Client: The target is the ACT domain-containing regulator of amino acid metabolism from Aciduliprofundum: MLLIVEEYFKNFPARKKVAELLITLGISVRNSKLYVGNVDVPVNSIAEVAGVNRKIVYHTIEYIEKTYELRNIFERLEPKLSLSKVAPIMGWEVLEIDFKKPKYGCLIEKIFKILSDASCEVRQIIGERQLLDKSKLTIVLEKPIDMDAMGEIRKLDGVDTITLHTSEIDKQKIVCNYCKVKYCPRKVSFK

The starting minibinder is: EELRFKAKGVTITWRNVDDKDKDLVEVTIKARNEDGSEEVYQFITYGEPPSLLKALEIVKEKN

Co-folded model of the target and the binder:
């Protein structure tokens, strides 16, 4: 949650629930309506998920549009696909690294050096610097990571926790002749 | 051995317990069974933390 948004909603706890949901899902506010990209999002759906009545959602939209700083932020929200939940059924692994403050940038460089030296196949990287100087790096890997590389990353100064989510399928080296990809979804066994 | 055949998805967490002693590691293993139930095991190691296969052997031994 952005500090500036927290300040504007500190006296409106029900509206804050709505605002937090919009930010989490990347739902923008434009022309008194809610959007995911250009897809219209029903107010009733937001009210139901946020646990508030529709009136609160409409009041939140109005407050955002009347407040210049909030309008600028909320009209620009966009969703981003995370592959973290899909990865295990694709035969991929997910590596999550939790940091303690500070030196986030220096740690990212060292982590990527270790991954490169281990010949990792990176599909997606999601980095987020959170409030209270906590940061998380999520890496979707198309190949298993070497345990020695994980040990090197874990021992870096500033790393608190490493989490590995393993593949839910056997990563046989099946090359799909049709789509010419290494791990074709059409050849993946879901068991 | 053949531990992977039973656990379709495993989550293994290595948490540094002490910033100054990187050999003290808390290991948490979450194994999802085929029926959707989840088994959780947690233990502390001193020294190099176990590999994935070793951690799964520890889980197997407790069962």
């Amino acid at each position: 949650m952005l500090l500036i948004v927290e300040e504007y909603f500190k006296n409106f706890p029900a509206r804050k629930k709505v605002a937090e949901l919009l930010i989490t899902l990347g739902i923008s506010v434009r022309n008194s309506k809610l959007y995911v990209g250009n897809v219209d999002v029903p107010v009733n759906s937001i009210a139901e998920v946020a646990g508030v009545n529709r009136k609160i959602v409409y009041h939140t939209i109005e407050y955002i549009e009347k407040t210049y700083e909030l309008r600028n932020i909320f009209e620009r929200l966009e969703p981003k696909l995370s592959l973290s939940k899909v990865a295990p059924i694709m035969g991929w692994e997910v590596l999550e690294i939790d940091f303690k403050k500070p030196k986030y940038g220096c740690l990212i460089e060292k982590i990527f050096k270790i991954l490169s030296d281990a010949s990792c196949e990176v599909r997606q990287i999601i980095g987020e610097r959170q409030l209270l100087d906590k940061s998380k790096l999520t890496i979707v890997l198309e190949k298993p990571i070497d345990m020695d590389a994980m040990g090197e990353i874990r021992k870096l100064d500033g790393v608190d926790t490493i989490t590995l989510h393993t593949s839910e399928i056997d990563k046989q080296k099946i090359v799909c002749n049709y789509c010419k990809v290494k791990y074709c979804p059409r050849k993946v066994s879901f068991k | 051995e053949e531990l992977r055949f039973k656990a379709k998805g495993v989550t293994i967490t290595w948490r540094n317990v002490d910033d100054k002693d990187k050999d003290l590691v808390e290991v948490t293993i979450k194994a999802r069974n085929e029926d959707g139930s989840e088994e959780v095991y947690q233990f502390i190691t001193y020294g190099e933390p176990p590999s994935l296969l070793k951690a799964l052997e520890i889980v197997k031994e407790k069962n």

Consultant: All structures and outcomes here are computed, from predicted complexes assessed at the binding interface, rather than measured.

Client: What does the first trial, Ile12Ser + Asn16Asp in the binder, do?

Consultant: The modelled interface deteriorates, and the binder can no longer be placed reliably. In the starting design, both residues lie in the first strand, pairing backbones with target Leu164 and Asp160. Asn16 also hydrogen-bonds to target Arg154 and Val159. Aspartate cannot donate side-chain hydrogen bonds as asparagine does, which may matter, but either mutation could be responsible.

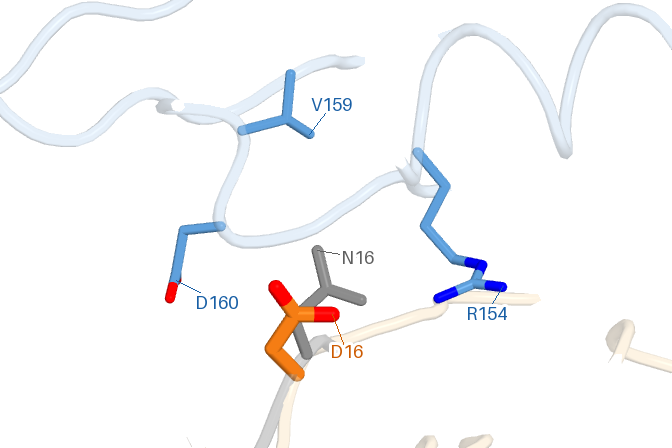
Asn16Asp, overlaid on the earlier pose, with the old side chain gray, the new one orange and target Arg154, Val159 and Asp160 blue. These views use one predicted model apiece and draw its polar contacts as dashes; the description keeps to bonds found in a majority of the models.

Client: What about Trp14Leu?

Consultant: The modelled interface improves, making this the best design so far. Tryptophan in the first strand rests against target Met150 and Arg154. As the binder repositions, leucine keeps the Met150 contact and the backbone pairing with target Ile162, and now nestles against Ile162 too. A smaller hydrophobic side chain seems to fit better here.

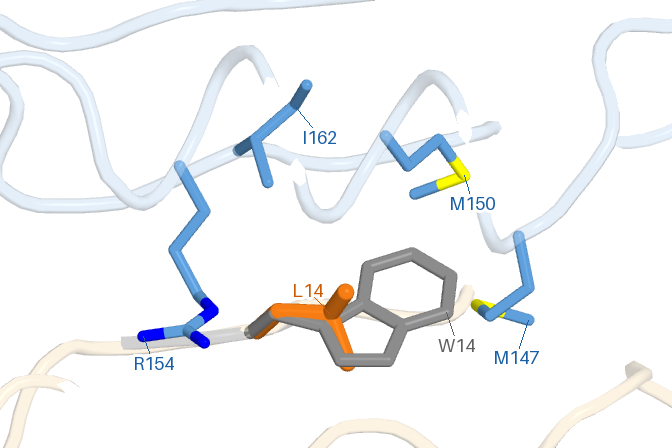
Trp14Leu with target Met147, Met150, Arg154 and Ile162.

Client: And Gly9Asn + Leu53Ile on top of that?

Consultant: Together they improve the modelled interface, and both are carried forward. Glycine only grazes the target, whereas Asn9 hydrogen-bonds to the backbone of target Thr166 and lies against Glu168. In the helix, Ile53 finds a hydrophobic contact with target Met147 that leucine lacks. Either or both could explain the gain.

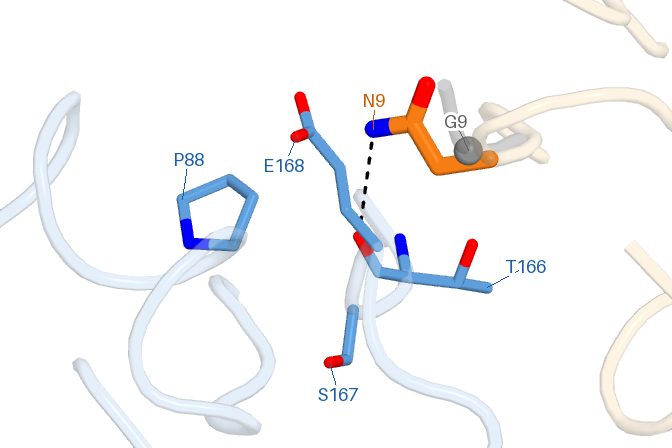
Gly9Asn with target Pro88, Thr166, Ser167 and Glu168.

Client: How does Lys22Pro + Glu57Arg compare?

Consultant: The modelled interface deteriorates, so neither is kept. In its loop, Pro22 retains a backbone hydrogen bond to target Arg154 but loses lysine's contacts with Lys155, Leu156 and Val159. In the helix, Glu57 sits unfavorably near target Asp146, yet leans on Met147 and hydrogen-bonds to its backbone. Arginine removes the like-charge pairing but hardly reaches Met147.

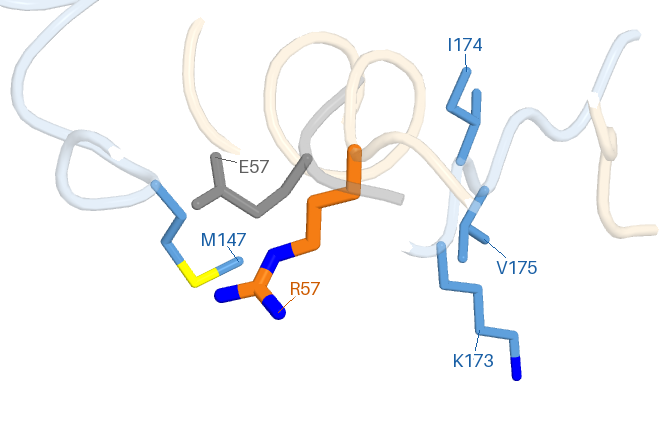
Glu57Arg with target Met147, Lys173, Ile174 and Val175.

Client: What happens with Thr11Trp?

Consultant: The modelled interface deteriorates sharply, and the mutation is dropped. Threonine in the first strand hydrogen-bonds to target His165. Tryptophan lies across Thr163 and His165 without that bond, and the binder moves, pulling its Ile12 off target Met147. Extra bulk appears a poor substitute for a well-placed hydroxyl.

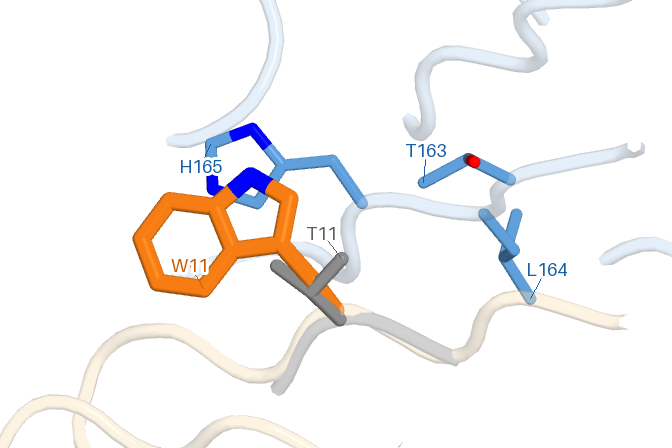
Thr11Trp with target Thr163, Leu164 and His165.

Client: And Val10Thr + Thr11His + Lys22Tyr?

Consultant: There is a large deterioration in the modelled interface, with no dependable placement of the binder. The mutations affect Val10, which pairs backbones with target Thr166, the His165 partner Thr11, and the loop beside target Arg154. Losing Thr11 is a plausible cause, though not isolated here.

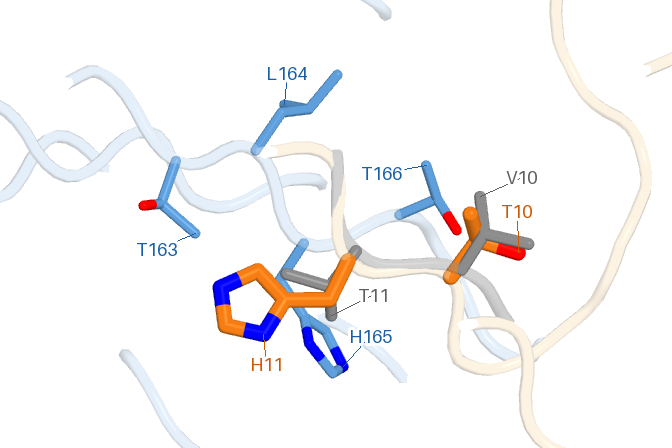
Val10Thr + Thr11His with target Thr163, Leu164, His165 and Thr166.

Client: What does Glu48Asp + Glu57Leu give?

Consultant: A modelled interface that deteriorates badly against the best design so far. From a loop, Glu48 touches target Gly151 and forms a salt bridge with Arg154. Aspartate does neither, perhaps because it is too short. Leu57 also lets go of target Met147, and binder Lys60 loses its salt bridge to target Glu93.

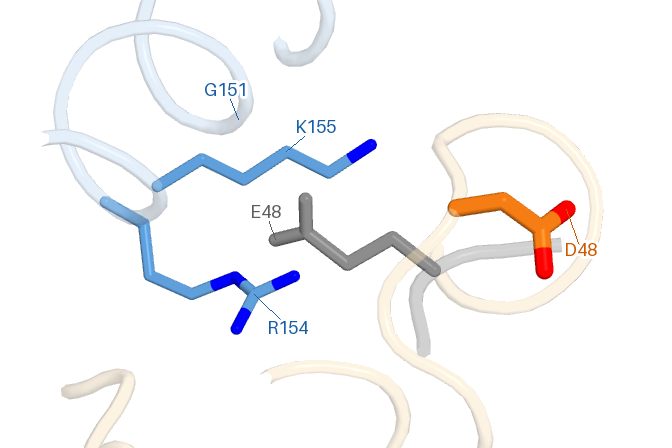
Glu48Asp with target Gly151, Arg154 and Lys155.

Client: How about Asn16Gln alone?

Consultant: The modelled interface deteriorates, so asparagine stays. Glutamine preserves the backbone pairing with target Asp160, but hydrogen-bonds to Lys100 instead of Arg154 and Val159. With the same amide on a longer arm, it probably overshoots the site that asparagine fits.

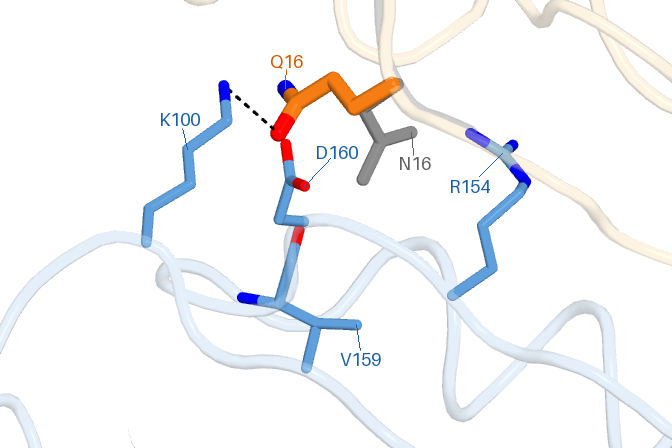
Asn16Gln with target Lys100, Arg154, Val159 and Asp160.

Client: And Leu52Phe, in the helix?

Consultant: This causes the modelled interface to deteriorate and is not kept. Neither residue makes a lasting target contact here, so direct contacts don't explain it. The effect may be indirect: the binder resettles, and its Leu56 loses touch with target Met147.

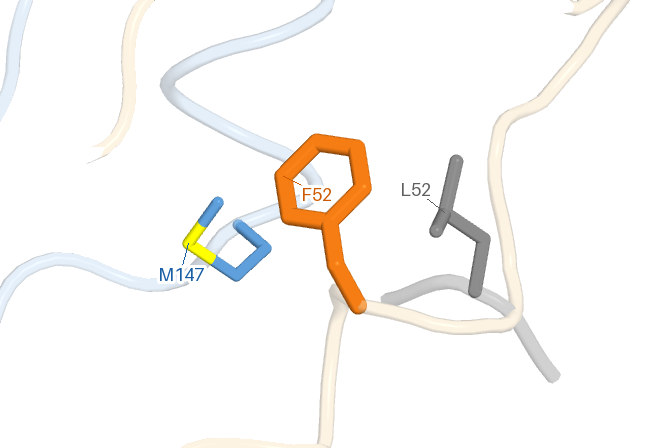
Leu52Phe with target Met147.

Client: What comes of Leu14Glu + Leu24Glu + Glu57Met?

Consultant: The modelled interface deteriorates, leaving the best design so far unchanged. Glu14 gains a salt bridge with target Arg154 but gives up leucine's side-chain contact with Ile162, and a charge may sit poorly beside Met150. Glu24, in the second strand, loses a faint Arg154 contact, while Met57 disengages from the target. Their effects can't be separated.

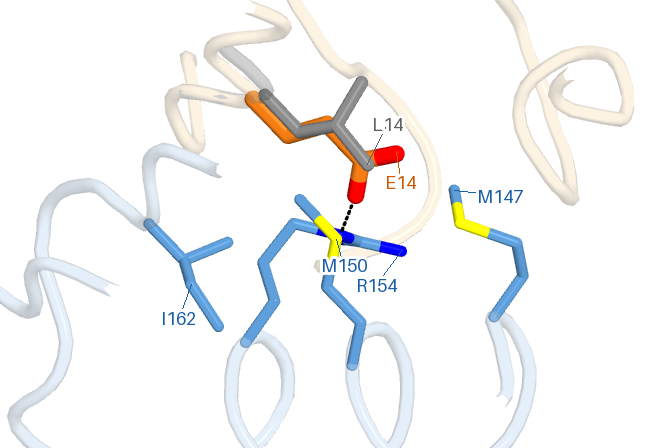
Leu14Glu with target Met147, Met150, Arg154 and Ile162.

Client: And Ile12Met + Arg15Trp?

Consultant: With this pair, the modelled interface deteriorates, and both are discarded. Met12 keeps isoleucine's contacts with target Met147 and Leu164. Trp15 engages target Asp160 and Thr161 more fully than arginine does. However, the binder shifts and its Leu14 comes away from target Met150, a loss that may outweigh the local gain.

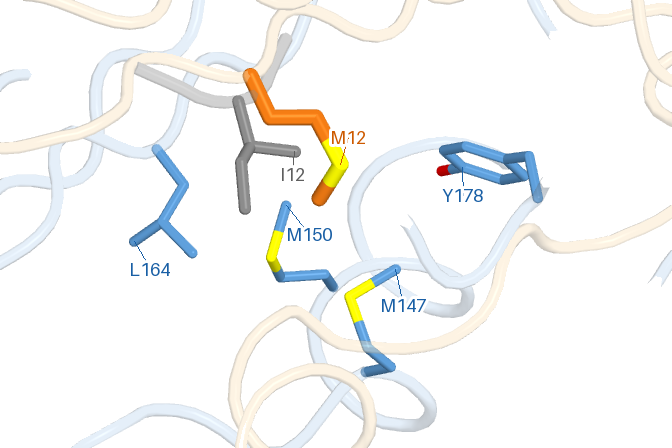
Ile12Met with target Met147, Met150, Leu164 and Tyr178.

Client: How does Lys6Asp + Glu48Asp + Lys60Arg fare?

Consultant: The modelled interface deteriorates, so this trial is set aside. In a loop, Asp6 trades lysine's salt bridge with target Asp170 for a contact with Lys173. Asp48 again fails to bridge to target Arg154. In the helix, Arg60 preserves lysine's bonds to target Glu93 and the Ile145 backbone, so the lost salt bridges are likelier causes.

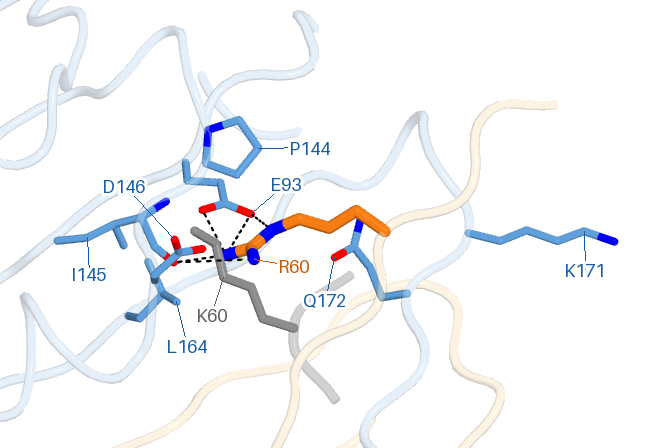
Lys60Arg with target Glu93, Pro144, Ile145, Asp146, Leu164, Lys171 and Gln172.

Client: What about Lys22Pro + Glu34Phe + Lys60Arg?

Consultant: The modelled interface improves, giving a new best design so far. Arg60 holds target Glu93 and Ile145 as lysine does, and now rests on Met147 in place of Leu164. Pro22 keeps only the backbone bond to target Arg154, and loop position 34 stays clear of the target with either side chain. Pro22 and Arg60 each appear in earlier, poorer combinations, so no single mutation can take the credit.

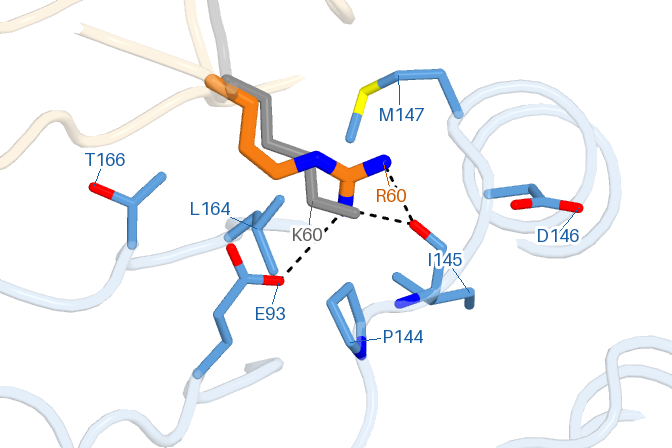
Lys60Arg with target Glu93, Pro144, Ile145, Asp146, Met147, Leu164 and Thr166.

Client: And adding Thr11Ile + Arg32His + Glu57Arg?

Consultant: The modelled interface deteriorates steeply, and none is retained. Isoleucine is branched like threonine but has no hydroxyl, so it touches target His165 without a hydrogen bond. Arg57 loses glutamate's hold on target Met147, while position 32, in the second strand, remains out of contact. The changes at 11 and 57 are the likelier causes.

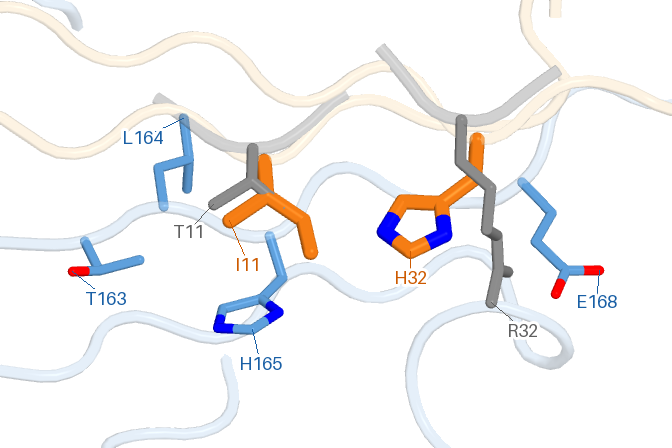
Thr11Ile + Arg32His with target Thr163, Leu164, His165 and Glu168.

Client: What does Thr11Ile + Asn16Gln do?

Consultant: It brings a large deterioration in the modelled interface. Ile11 again lacks the bond to target His165, and Gln16 again turns from target Arg154 and Val159 toward Lys100. As the binder moves, its Leu14 leaves target Met150. Disturbing two polar anchors on one strand probably unsettles its fit.

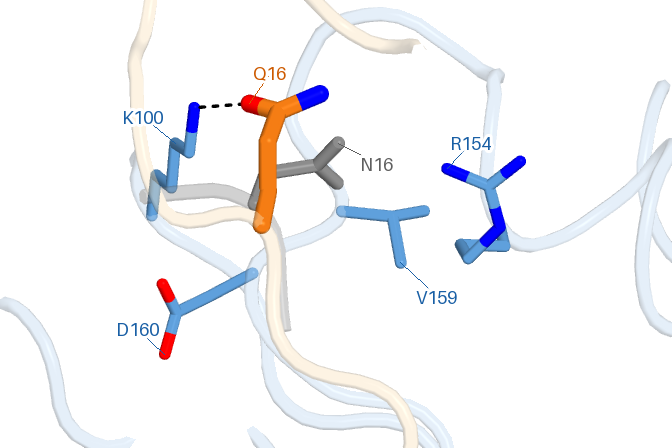
Asn16Gln with target Lys100, Arg154, Val159 and Asp160.

Client: Which design is best overall?

Consultant: The one carrying Gly9Asn + Trp14Leu + Lys22Pro + Glu34Phe + Leu53Ile + Lys60Arg. Its modelled interface is confidently predicted and greatly improved over the start. Its sequence is: EELRFKAKNVTITLRNVDDKDPDLVEVTIKARNFDGSEEVYQFITYGEPPSLIKALEIVREKN

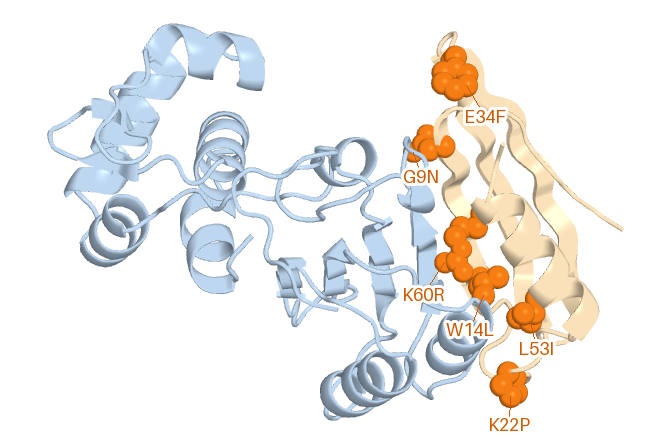
The final complex, with the target pale blue, the binder pale orange and side chains that differ from the start as orange spheres.

Client: What does this target want from a binder?

Consultant: The predictions favor a binder strand that pairs its backbone with the target from Asp160 to Thr166. Along it, they favor compact polar side chains: Thr11 for target His165, Asn16 for Arg154 and Val159, and possibly Asn9 for Thr166. Between them, binder Ile12 and Leu14 supply medium-sized hydrophobic groups against target Met150, with Leu14 also reaching Ile162.

Beside that strand, the preferred models surround target Met147 with helix residues Ile53, Leu56, Glu57 and Arg60. Long charged side chains form salt bridges, from binder Glu48 to target Arg154 and from binder Arg60 to target Glu93.

The predictions argue most clearly against replacing Thr11, lengthening Asn16, or putting large aromatics at 14 or 52. Shortening Glu48, charging position 14 and replacing Glu57 also look unfavorable, although those are seen only in combinations.